User: What surface does this nanobody cover on its target, the lysozyme inhibitor LprI N-terminal domain-containing protein from Xenorhabdus szentirmaii?

Target: MNPIKIMLLSSLFLSASTSYAAFNGKEAEQLEIINHHSEIKLKNLQSRKDKSVAHAITLNPENSALIKELEASWDNMIAKKCLLETIESANTDAEIAEKNGCLIKEYEAEAIYFENMLP

Starting nanobody: DVQLQASGGGSVQAGGSLRLSCVASQNIEGSPFMGWYRQVPGSQRERVALIFDDLTFIAGSVEGRFTISRDNAKNSIYLQMNNLKPEDSAVYYCRADIFPKYWGQGTQVTVSS

A model of the two together, with the target as the first chain:
Amino acid sequence: MNPIKIMLLSSLFLSASTSYAAFNGKEAEQLEIINHHSEIKLKNLQSRKDKSVAHAITLNPENSALIKELEASWDNMIAKKCLLETIESANTDAEIAEKNGCLIKEYEAEAIYFENMLP
Amino acid sequence: DVQLQASGGGSVQAGGSLRLSCVASQNIEGSPFMGWYRQVPGSQRERVALIFDDLTFIAGSVEGRFTISRDNAKNSIYLQMNNLKPEDSAVYYCRADIFPKYWGQGTQVTVSS
Repeated sequence: MNPIKIMLLSSLFLSASTSYAAFNGKEAEQLEIINHHSEIKLKNLQSRKDKSVAHAITLNPENSALIKELEASWDNMIAKKCLLETIESANTDAEIAEKNGCLIKEYEAEAIYFENMLP
Repeated sequence: DVQLQASGGGSVQAGGSLRLSCVASQNIEGSPFMGWYRQVPGSQRERVALIFDDLTFIAGSVEGRFTISRDNAKNSIYLQMNNLKPEDSAVYYCRADIFPKYWGQGTQVTVSS
């Protein structure tokens, strides 16, 4: 092919690739927005849980070791539970949001427990 | 345990509409992630629609035709399916962030030409 025909064919392929990428980009954009939102929400719940534990220790310092042991055991249980709930979607784009949905629910429950803890 | 029951399937002509319902046995307000999946015998289950809080994903193959929604007061999620095509024929499953991973029986959708 002469350079002009090759350039025109490349332009047509780029146009088709651009249309295909824009279509796939829309699905990927939807998942990226969901995943990003879920990651921010999870980080906020983890921070809330961390603050709740620190506060519980302040109110009950003589039991700080037991409180930390409970937190560690609870975090480990959450990690294993949410891994099991998402094992079928492992290594997929949807796994992030599904796993984070589980973690958000579980960390909220943990945070509430320590927030309600009295001296 | 949360149990999810999918219903509302049936037979329709191409171009028709169906509304699938999935009712949870417990409050779903604290469950931010939910979705609809479908499977044709002999194929892998495919993602049709997801909802996370107010954010949604719709698969390209059904974009503009299917809508996902939730009603926390009724502990339900819905899939509104419009302009149905024969290739939409499948068993449809709903799912939430629950354990154990139970797909259940699903609900059959059959679209005839």

Expert: It covers a mostly helical face, with target Ile33, Ile34, His37 and Lys41 along one stretch and Ala97, Glu98, Gly101 and Lys105 along another. Numbering runs sequentially along each chain, not by an antibody scheme. All structures and shifts in binding here come from computation, not experiment.

User: What does Phe33Leu+Phe57Ala do? In the binder, Phe33 of CDR1 rests on target Ala97 and Glu98, and Phe57 of CDR2 on target Glu27, Gln30 and Leu31.

Expert: This candidate outperforms the start in silico and becomes the best design so far. Leu33 keeps target Glu98, Ala57 keeps target Gln30 and Leu31, and binder Arg47 gains a salt bridge to target Glu27, though binder Arg95 loses its bridge to target Glu98. Less bulk may let the binder settle differently, but neither change can be credited alone.

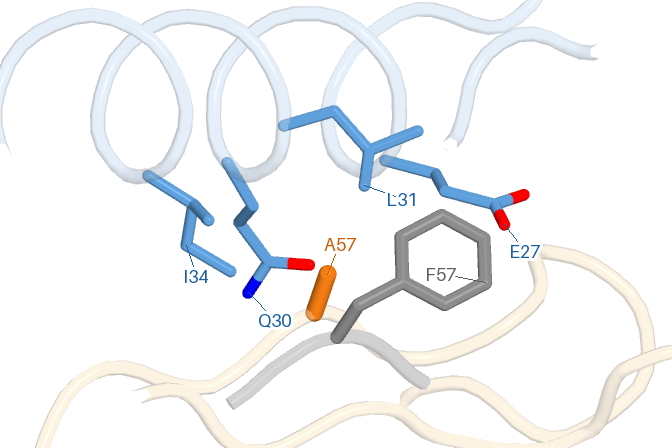
Phe57Ala beside target Glu27, Gln30, Leu31 and Ile34, with the old side chain gray, the new one orange and target residues blue. Here and below, any dashes link polar atoms that lie close in one sampled model; some don't hold up in repeat predictions, and the text doesn't count them.

User: What about Phe99Ser in CDR3, where the ring lies against target Leu84 and Glu85?

Expert: Predicted binding is about the same, so Phe99 stays. Serine makes no lasting contact, while binder Pro100 picks up target Glu85. The ring seems dispensable.

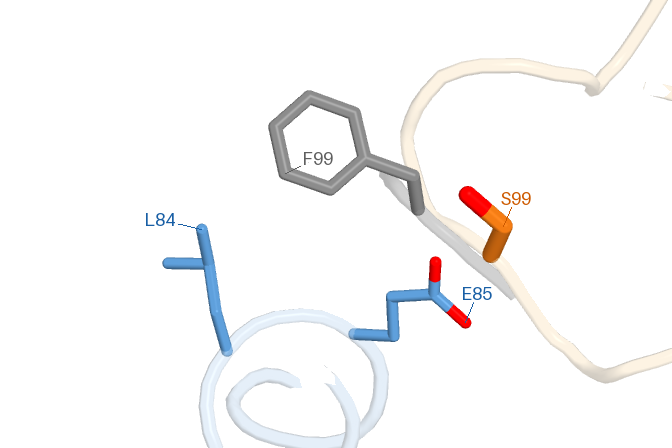
Phe99Ser with target Leu84 and Glu85.

User: And Arg95Val+Ile98Asp in CDR3? Arg95 now has no stable partner, and Ile98 touches target Glu85, Thr86 and Glu98.

Expert: The pair performs on a par with the best design so far in silico and is set aside. Val95 also lacks a partner. Asp98 forms a salt bridge with target Lys105 but sits near the negative target Glu85, so attraction and repulsion may cancel.

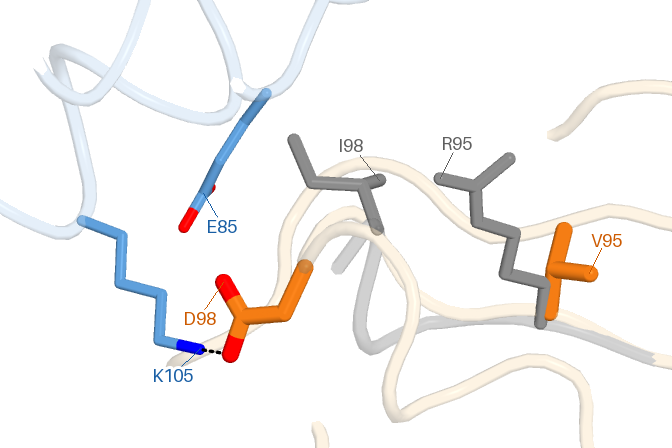
Arg95Val+Ile98Asp near target Glu85 and Lys105, with the old binder overlaid on the new pose.

User: Pro100 in CDR3 leans on target Glu88. How does Pro100Arg fare?

Expert: It leaves predicted binding essentially unchanged and is not kept. Arginine lands near the similarly charged target Lys105, which offers no obvious advantage.

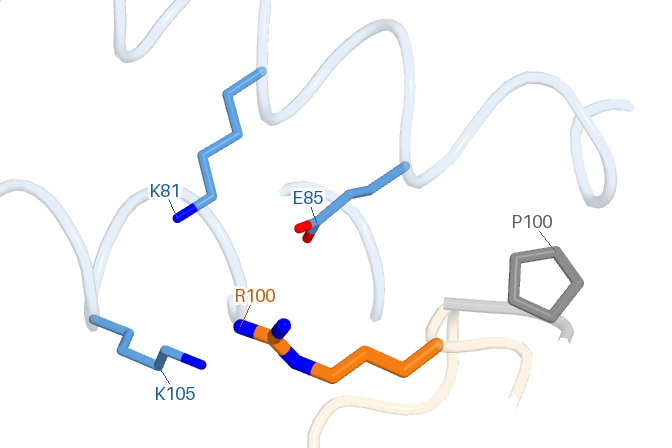
Pro100Arg near target Lys81, Glu85 and Lys105, with the old binder overlaid on the new pose.

User: Gly30 in CDR1 only grazes target Lys105. What happens with Gly30Asp?

Expert: The computed result is level, and glycine stays. Despite its opposite charge, aspartate merely brushes that lysine too.

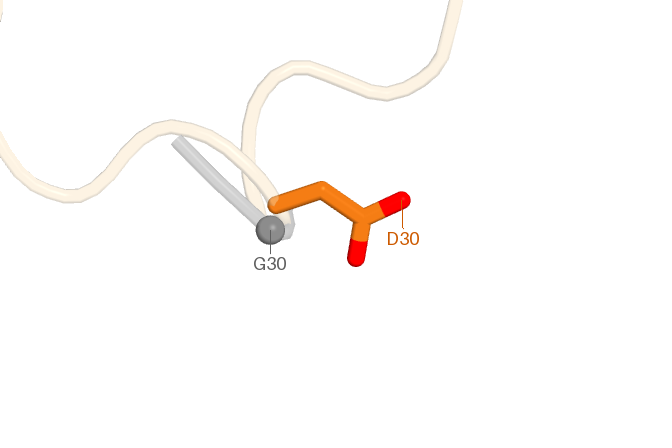
Gly30Asp, with no target residue close enough to draw.

User: And Gly30Gln, at that same glycine by target Lys105?

Expert: It too ties in silico and is dropped. The longer side chain gets no firmer hold on the lysine.

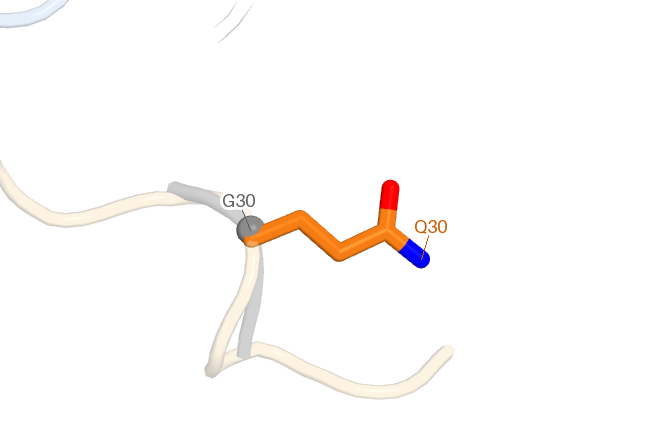
Gly30Gln, with no target residue near enough to show.

User: What does Ile98Leu do to the CDR3 contacts with target Glu85, Thr86 and Glu98?

Expert: Binding is predicted to hold steady, so Ile98 remains. Leucine keeps only target Glu98, suggesting that the other contacts contribute little.

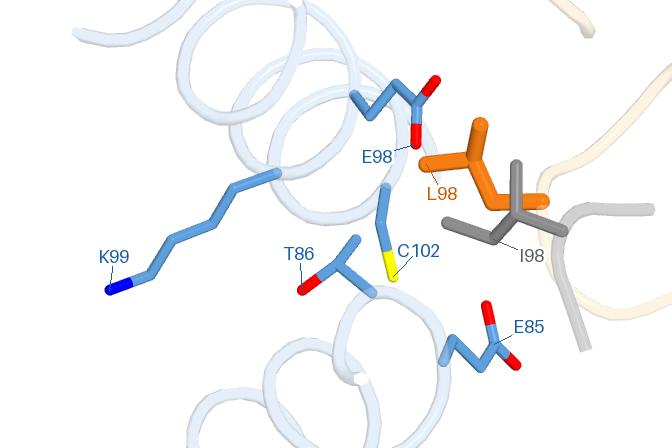
Ile98Leu among target Glu85, Thr86, Glu98, Lys99 and Cys102.

User: How about Gly30Ser, replacing the CDR1 glycine that skims target Lys105?

Expert: This candidate matches the best design so far in silico without displacing it. Serine lightly touches target Lys105 and Glu108. The position probably lies too far out for these side chains to matter.

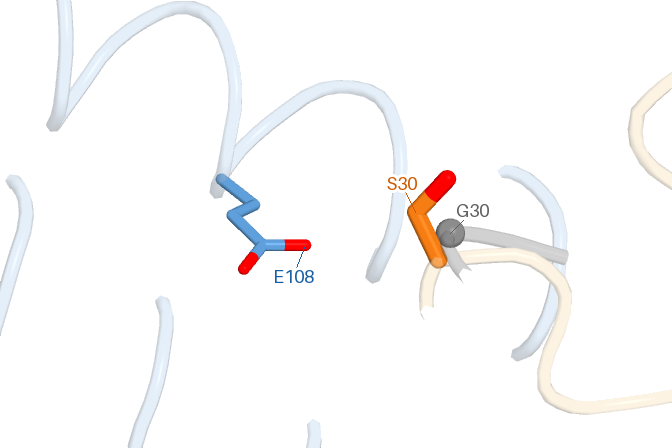
Gly30Ser with target Glu108.

User: Asp53 in CDR2 hydrogen-bonds to target His37 and forms a salt bridge with target Lys41. What comes of Asp53Gln?

Expert: It is predicted to diminish binding, so Asp53 stays. Glutamine loses both interactions and hardly reaches the lysine. Being longer and neutral, it probably offers neither the geometry nor the charge this spot suits.

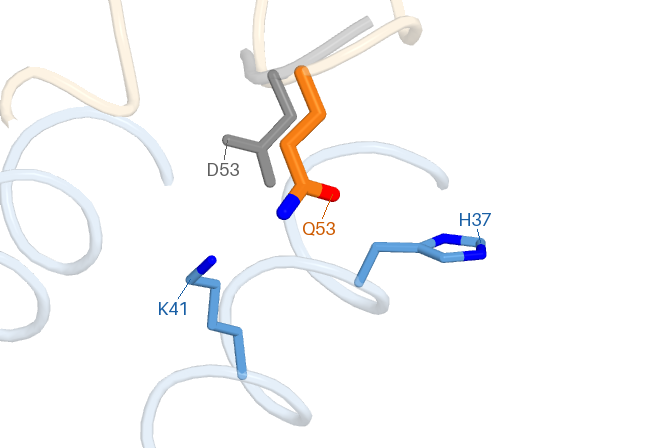
Asp53Gln with target His37 and Lys41.

User: In the best design so far, Asp97 of CDR3 has no persistent contact. What about Asp97Asn?

Expert: This change is predicted to boost binding and is carried forward. Asn97 hydrogen-bonds to the backbone of target Gly101, and binder Arg95 regains its salt bridge to target Glu98. The amide can donate a hydrogen bond where a charged aspartate cannot, which may explain the gain.

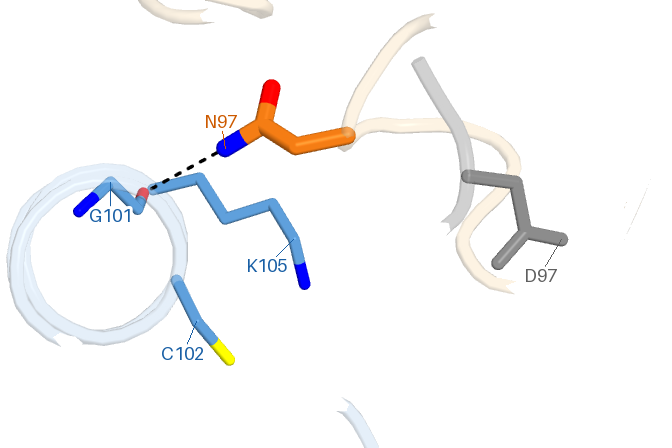
Asp97Asn beside target Gly101, Cys102 and Lys105.

User: Ala59 in CDR2 is just within reach of target Glu27. How does Ala59Asn compare?

Expert: It comes out even in silico and is not adopted. Asparagine's contact is just as faint, and binder Lys101 loses a salt bridge to target Glu88 at no apparent net cost.

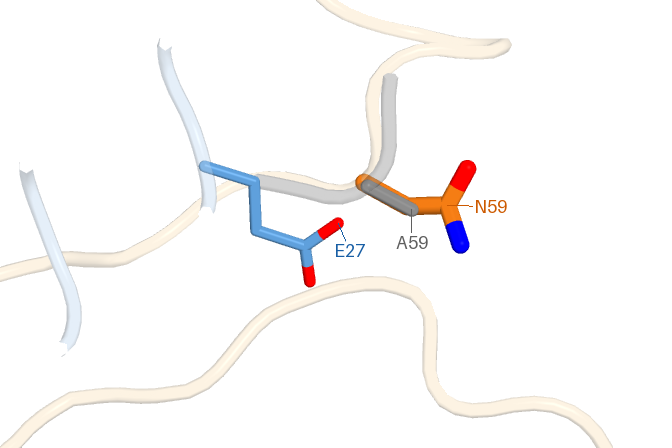
Ala59Asn with target Glu27.

User: What does Asp53Thr do, given the aspartate's bonds to target His37 and Lys41?

Expert: It underperforms in silico, and aspartate is retained. Threonine scarcely meets the lysine and loses the histidine bond, while binder Phe52 slips off target Gly101. A hydroxyl seems a poor substitute for the carboxylate.

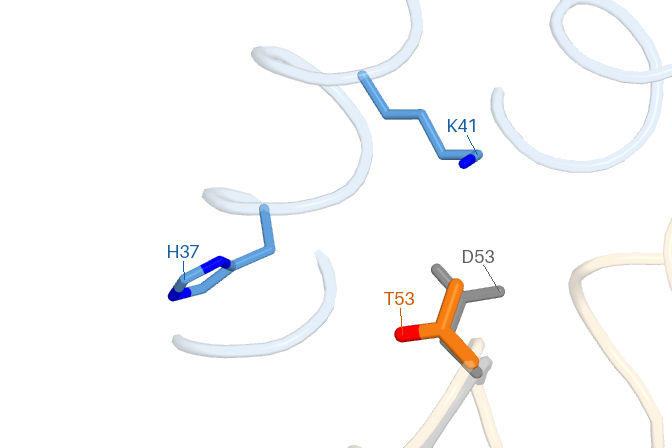
Asp53Thr with target His37 and Lys41.

User: Leu55 in CDR2 nestles against target Ile33, Ile34 and His37. What is the result of Leu55Asn?

Expert: It is predicted to diminish binding sharply and is discarded. Asparagine holds only target Ile33, and binder Asp53 loses its bond to target His37. A polar amide likely suits this greasy patch poorly, unsettling its neighbors as well.

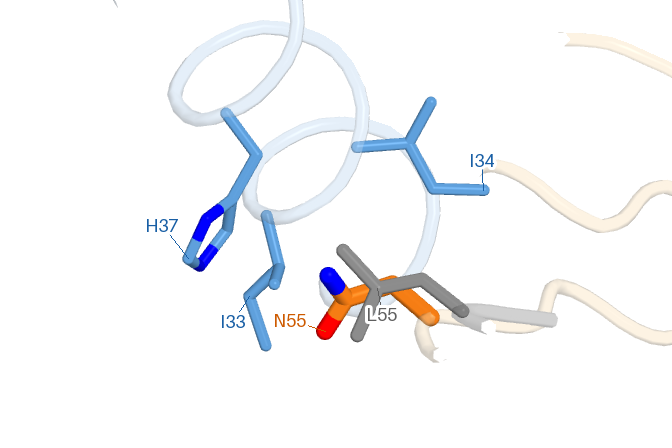
Leu55Asn against target Ile33, Ile34 and His37.

User: And Phe52Tyr in CDR2? The phenylalanine touches target Ile34, His37, Ser38, Ala97, Gly101 and Ile104.

Expert: This candidate underperforms by a wide margin in silico, so Phe52 stays. Tyrosine keeps target Ile34, His37 and Ser38 but loses the rest. Phenylalanine spans both helical stretches, and the site probably lacks room or a polar partner for an added hydroxyl.

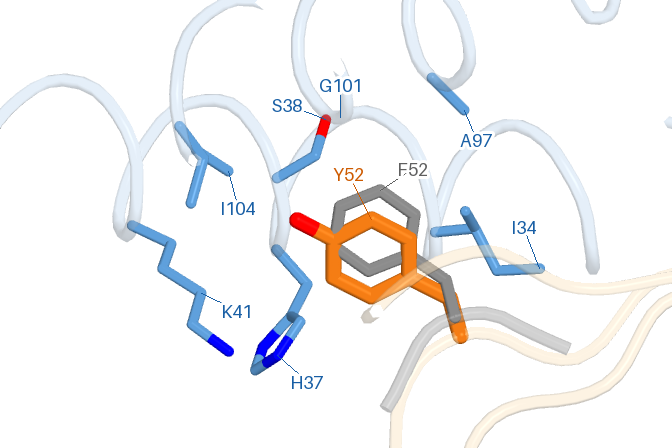
Phe52Tyr among target Ile34, His37, Ser38, Lys41, Ala97, Gly101 and Ile104.

User: What about Asn97Tyr, at the CDR3 residue bonded to the backbone of target Gly101?

Expert: Predicted binding diminishes, and Asn97 remains. Tyrosine lies against target Glu98 and gives up the backbone bond. That fits the idea that a compact hydrogen-bond donor serves better here than extra bulk.

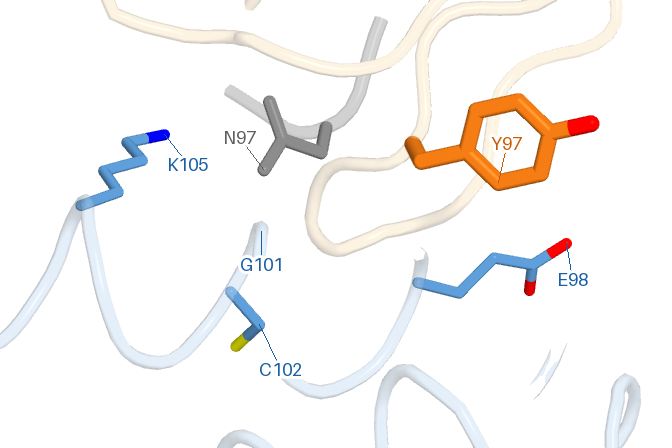
Asn97Tyr near target Glu98, Gly101, Cys102 and Lys105.

User: How does Asp53Pro fare in place of the aspartate that holds target His37 and Lys41?

Expert: It underperforms the best design so far in silico and is left behind. Proline has no stable contact, and binder Phe52 again loses target Gly101. Glutamine, threonine and proline all forfeit the same bonds, pointing to the missing carboxylate as the shared cause.

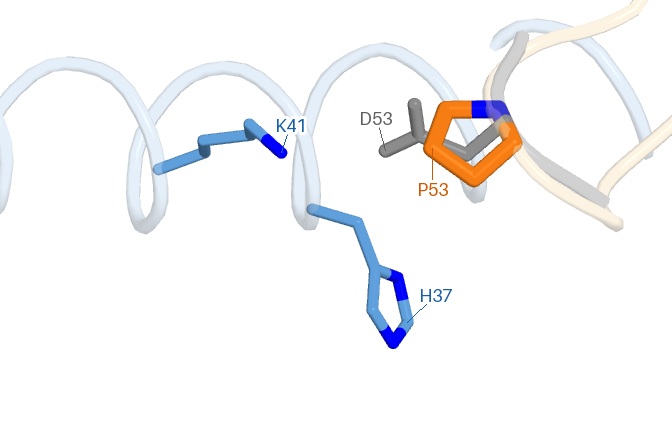
Asp53Pro with target His37 and Lys41.

User: Leu50 in CDR2 makes only glancing contact with target Leu31 and Ala94. What does Leu50Arg do?

Expert: The change is predicted to diminish binding, so leucine stays. Arginine presses on target Leu31 without forming a salt bridge, and binder Phe52 loses target Gly101 and Ile104. The long, charged side chain may nudge that ring out of place.

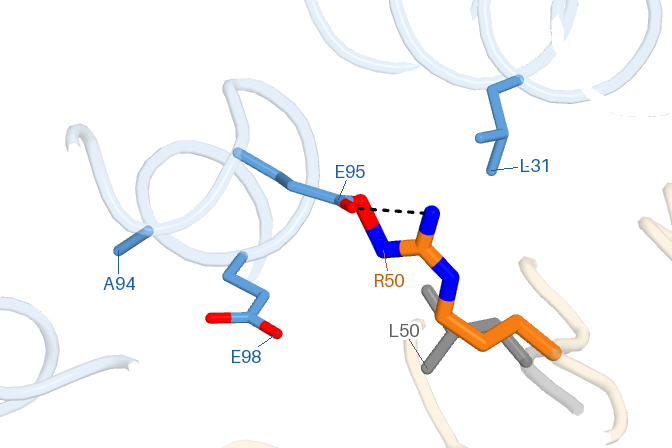
Leu50Arg near target Leu31, Ala94, Glu95 and Glu98.

User: Met34 in CDR1 has no consistent contact with the target. What about Met34Ala?

Expert: It outperforms the best design so far in silico and is kept. Alanine makes no steady contact either, and binder Lys101 loses its salt bridge to target Glu88, so the contacts do not explain the gain. An indirect effect on loop shape is possible.

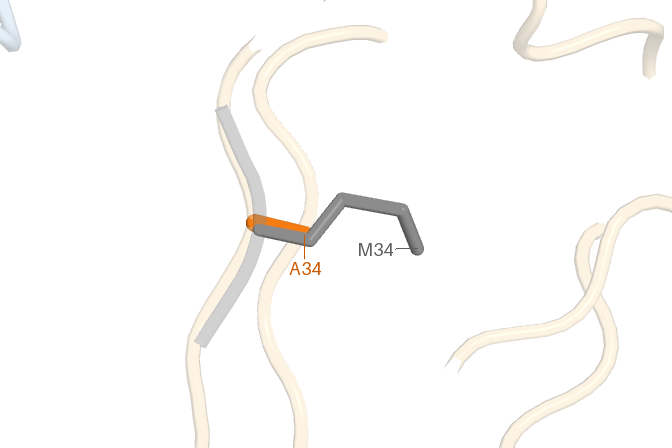
Met34Ala, with no target residue close enough to draw.

User: Which design is best overall?

Expert: The one carrying Phe33Leu+Met34Ala+Phe57Ala+Asp97Asn. It far outperforms the start in silico, with a confidently predicted interface.

Final nanobody: DVQLQASGGGSVQAGGSLRLSCVASQNIEGSPLAGWYRQVPGSQRERVALIFDDLTAIAGSVEGRFTISRDNAKNSIYLQMNNLKPEDSAVYYCRANIFPKYWGQGTQVTVSS

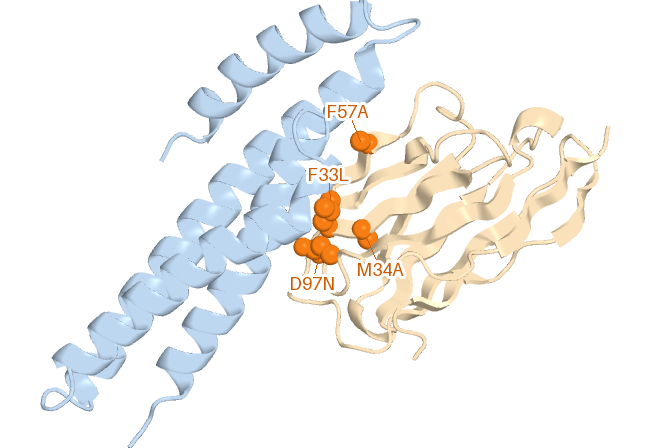
The final complex, with the target pale blue, the binder pale orange and side chains that differ from the start as orange spheres.

User: So what does this target want from a binder?

Expert: The predictions favor a CDR2 core on the binder: Phe52 as a plain aromatic ring spanning target Ile34 to Ile104, Asp53 as a short acid for target His37 and Lys41, and Leu55 as a hydrophobic cover for target Ile33 and Ile34. In CDR3 they favor a compact amide at 97, bonding to the backbone of target Gly101. They also favor alanine at binder position 34 and, as a pair, leucine at 33 with alanine at 57.

Around this core, the model shows salt bridges from binder Arg47 to target Glu27 and Asp93, binder Glu63 to target Lys26, and binder Arg95 to target Glu98, though their individual worth is untested. Binder positions 30, 59 and 98 to 100 tolerate the changes tried without a predicted gain. The predictions argue against a hydroxyl on the ring at 52, losing the acid at 53, a polar amide at 55, arginine at 50 and a bulky tyrosine at 97.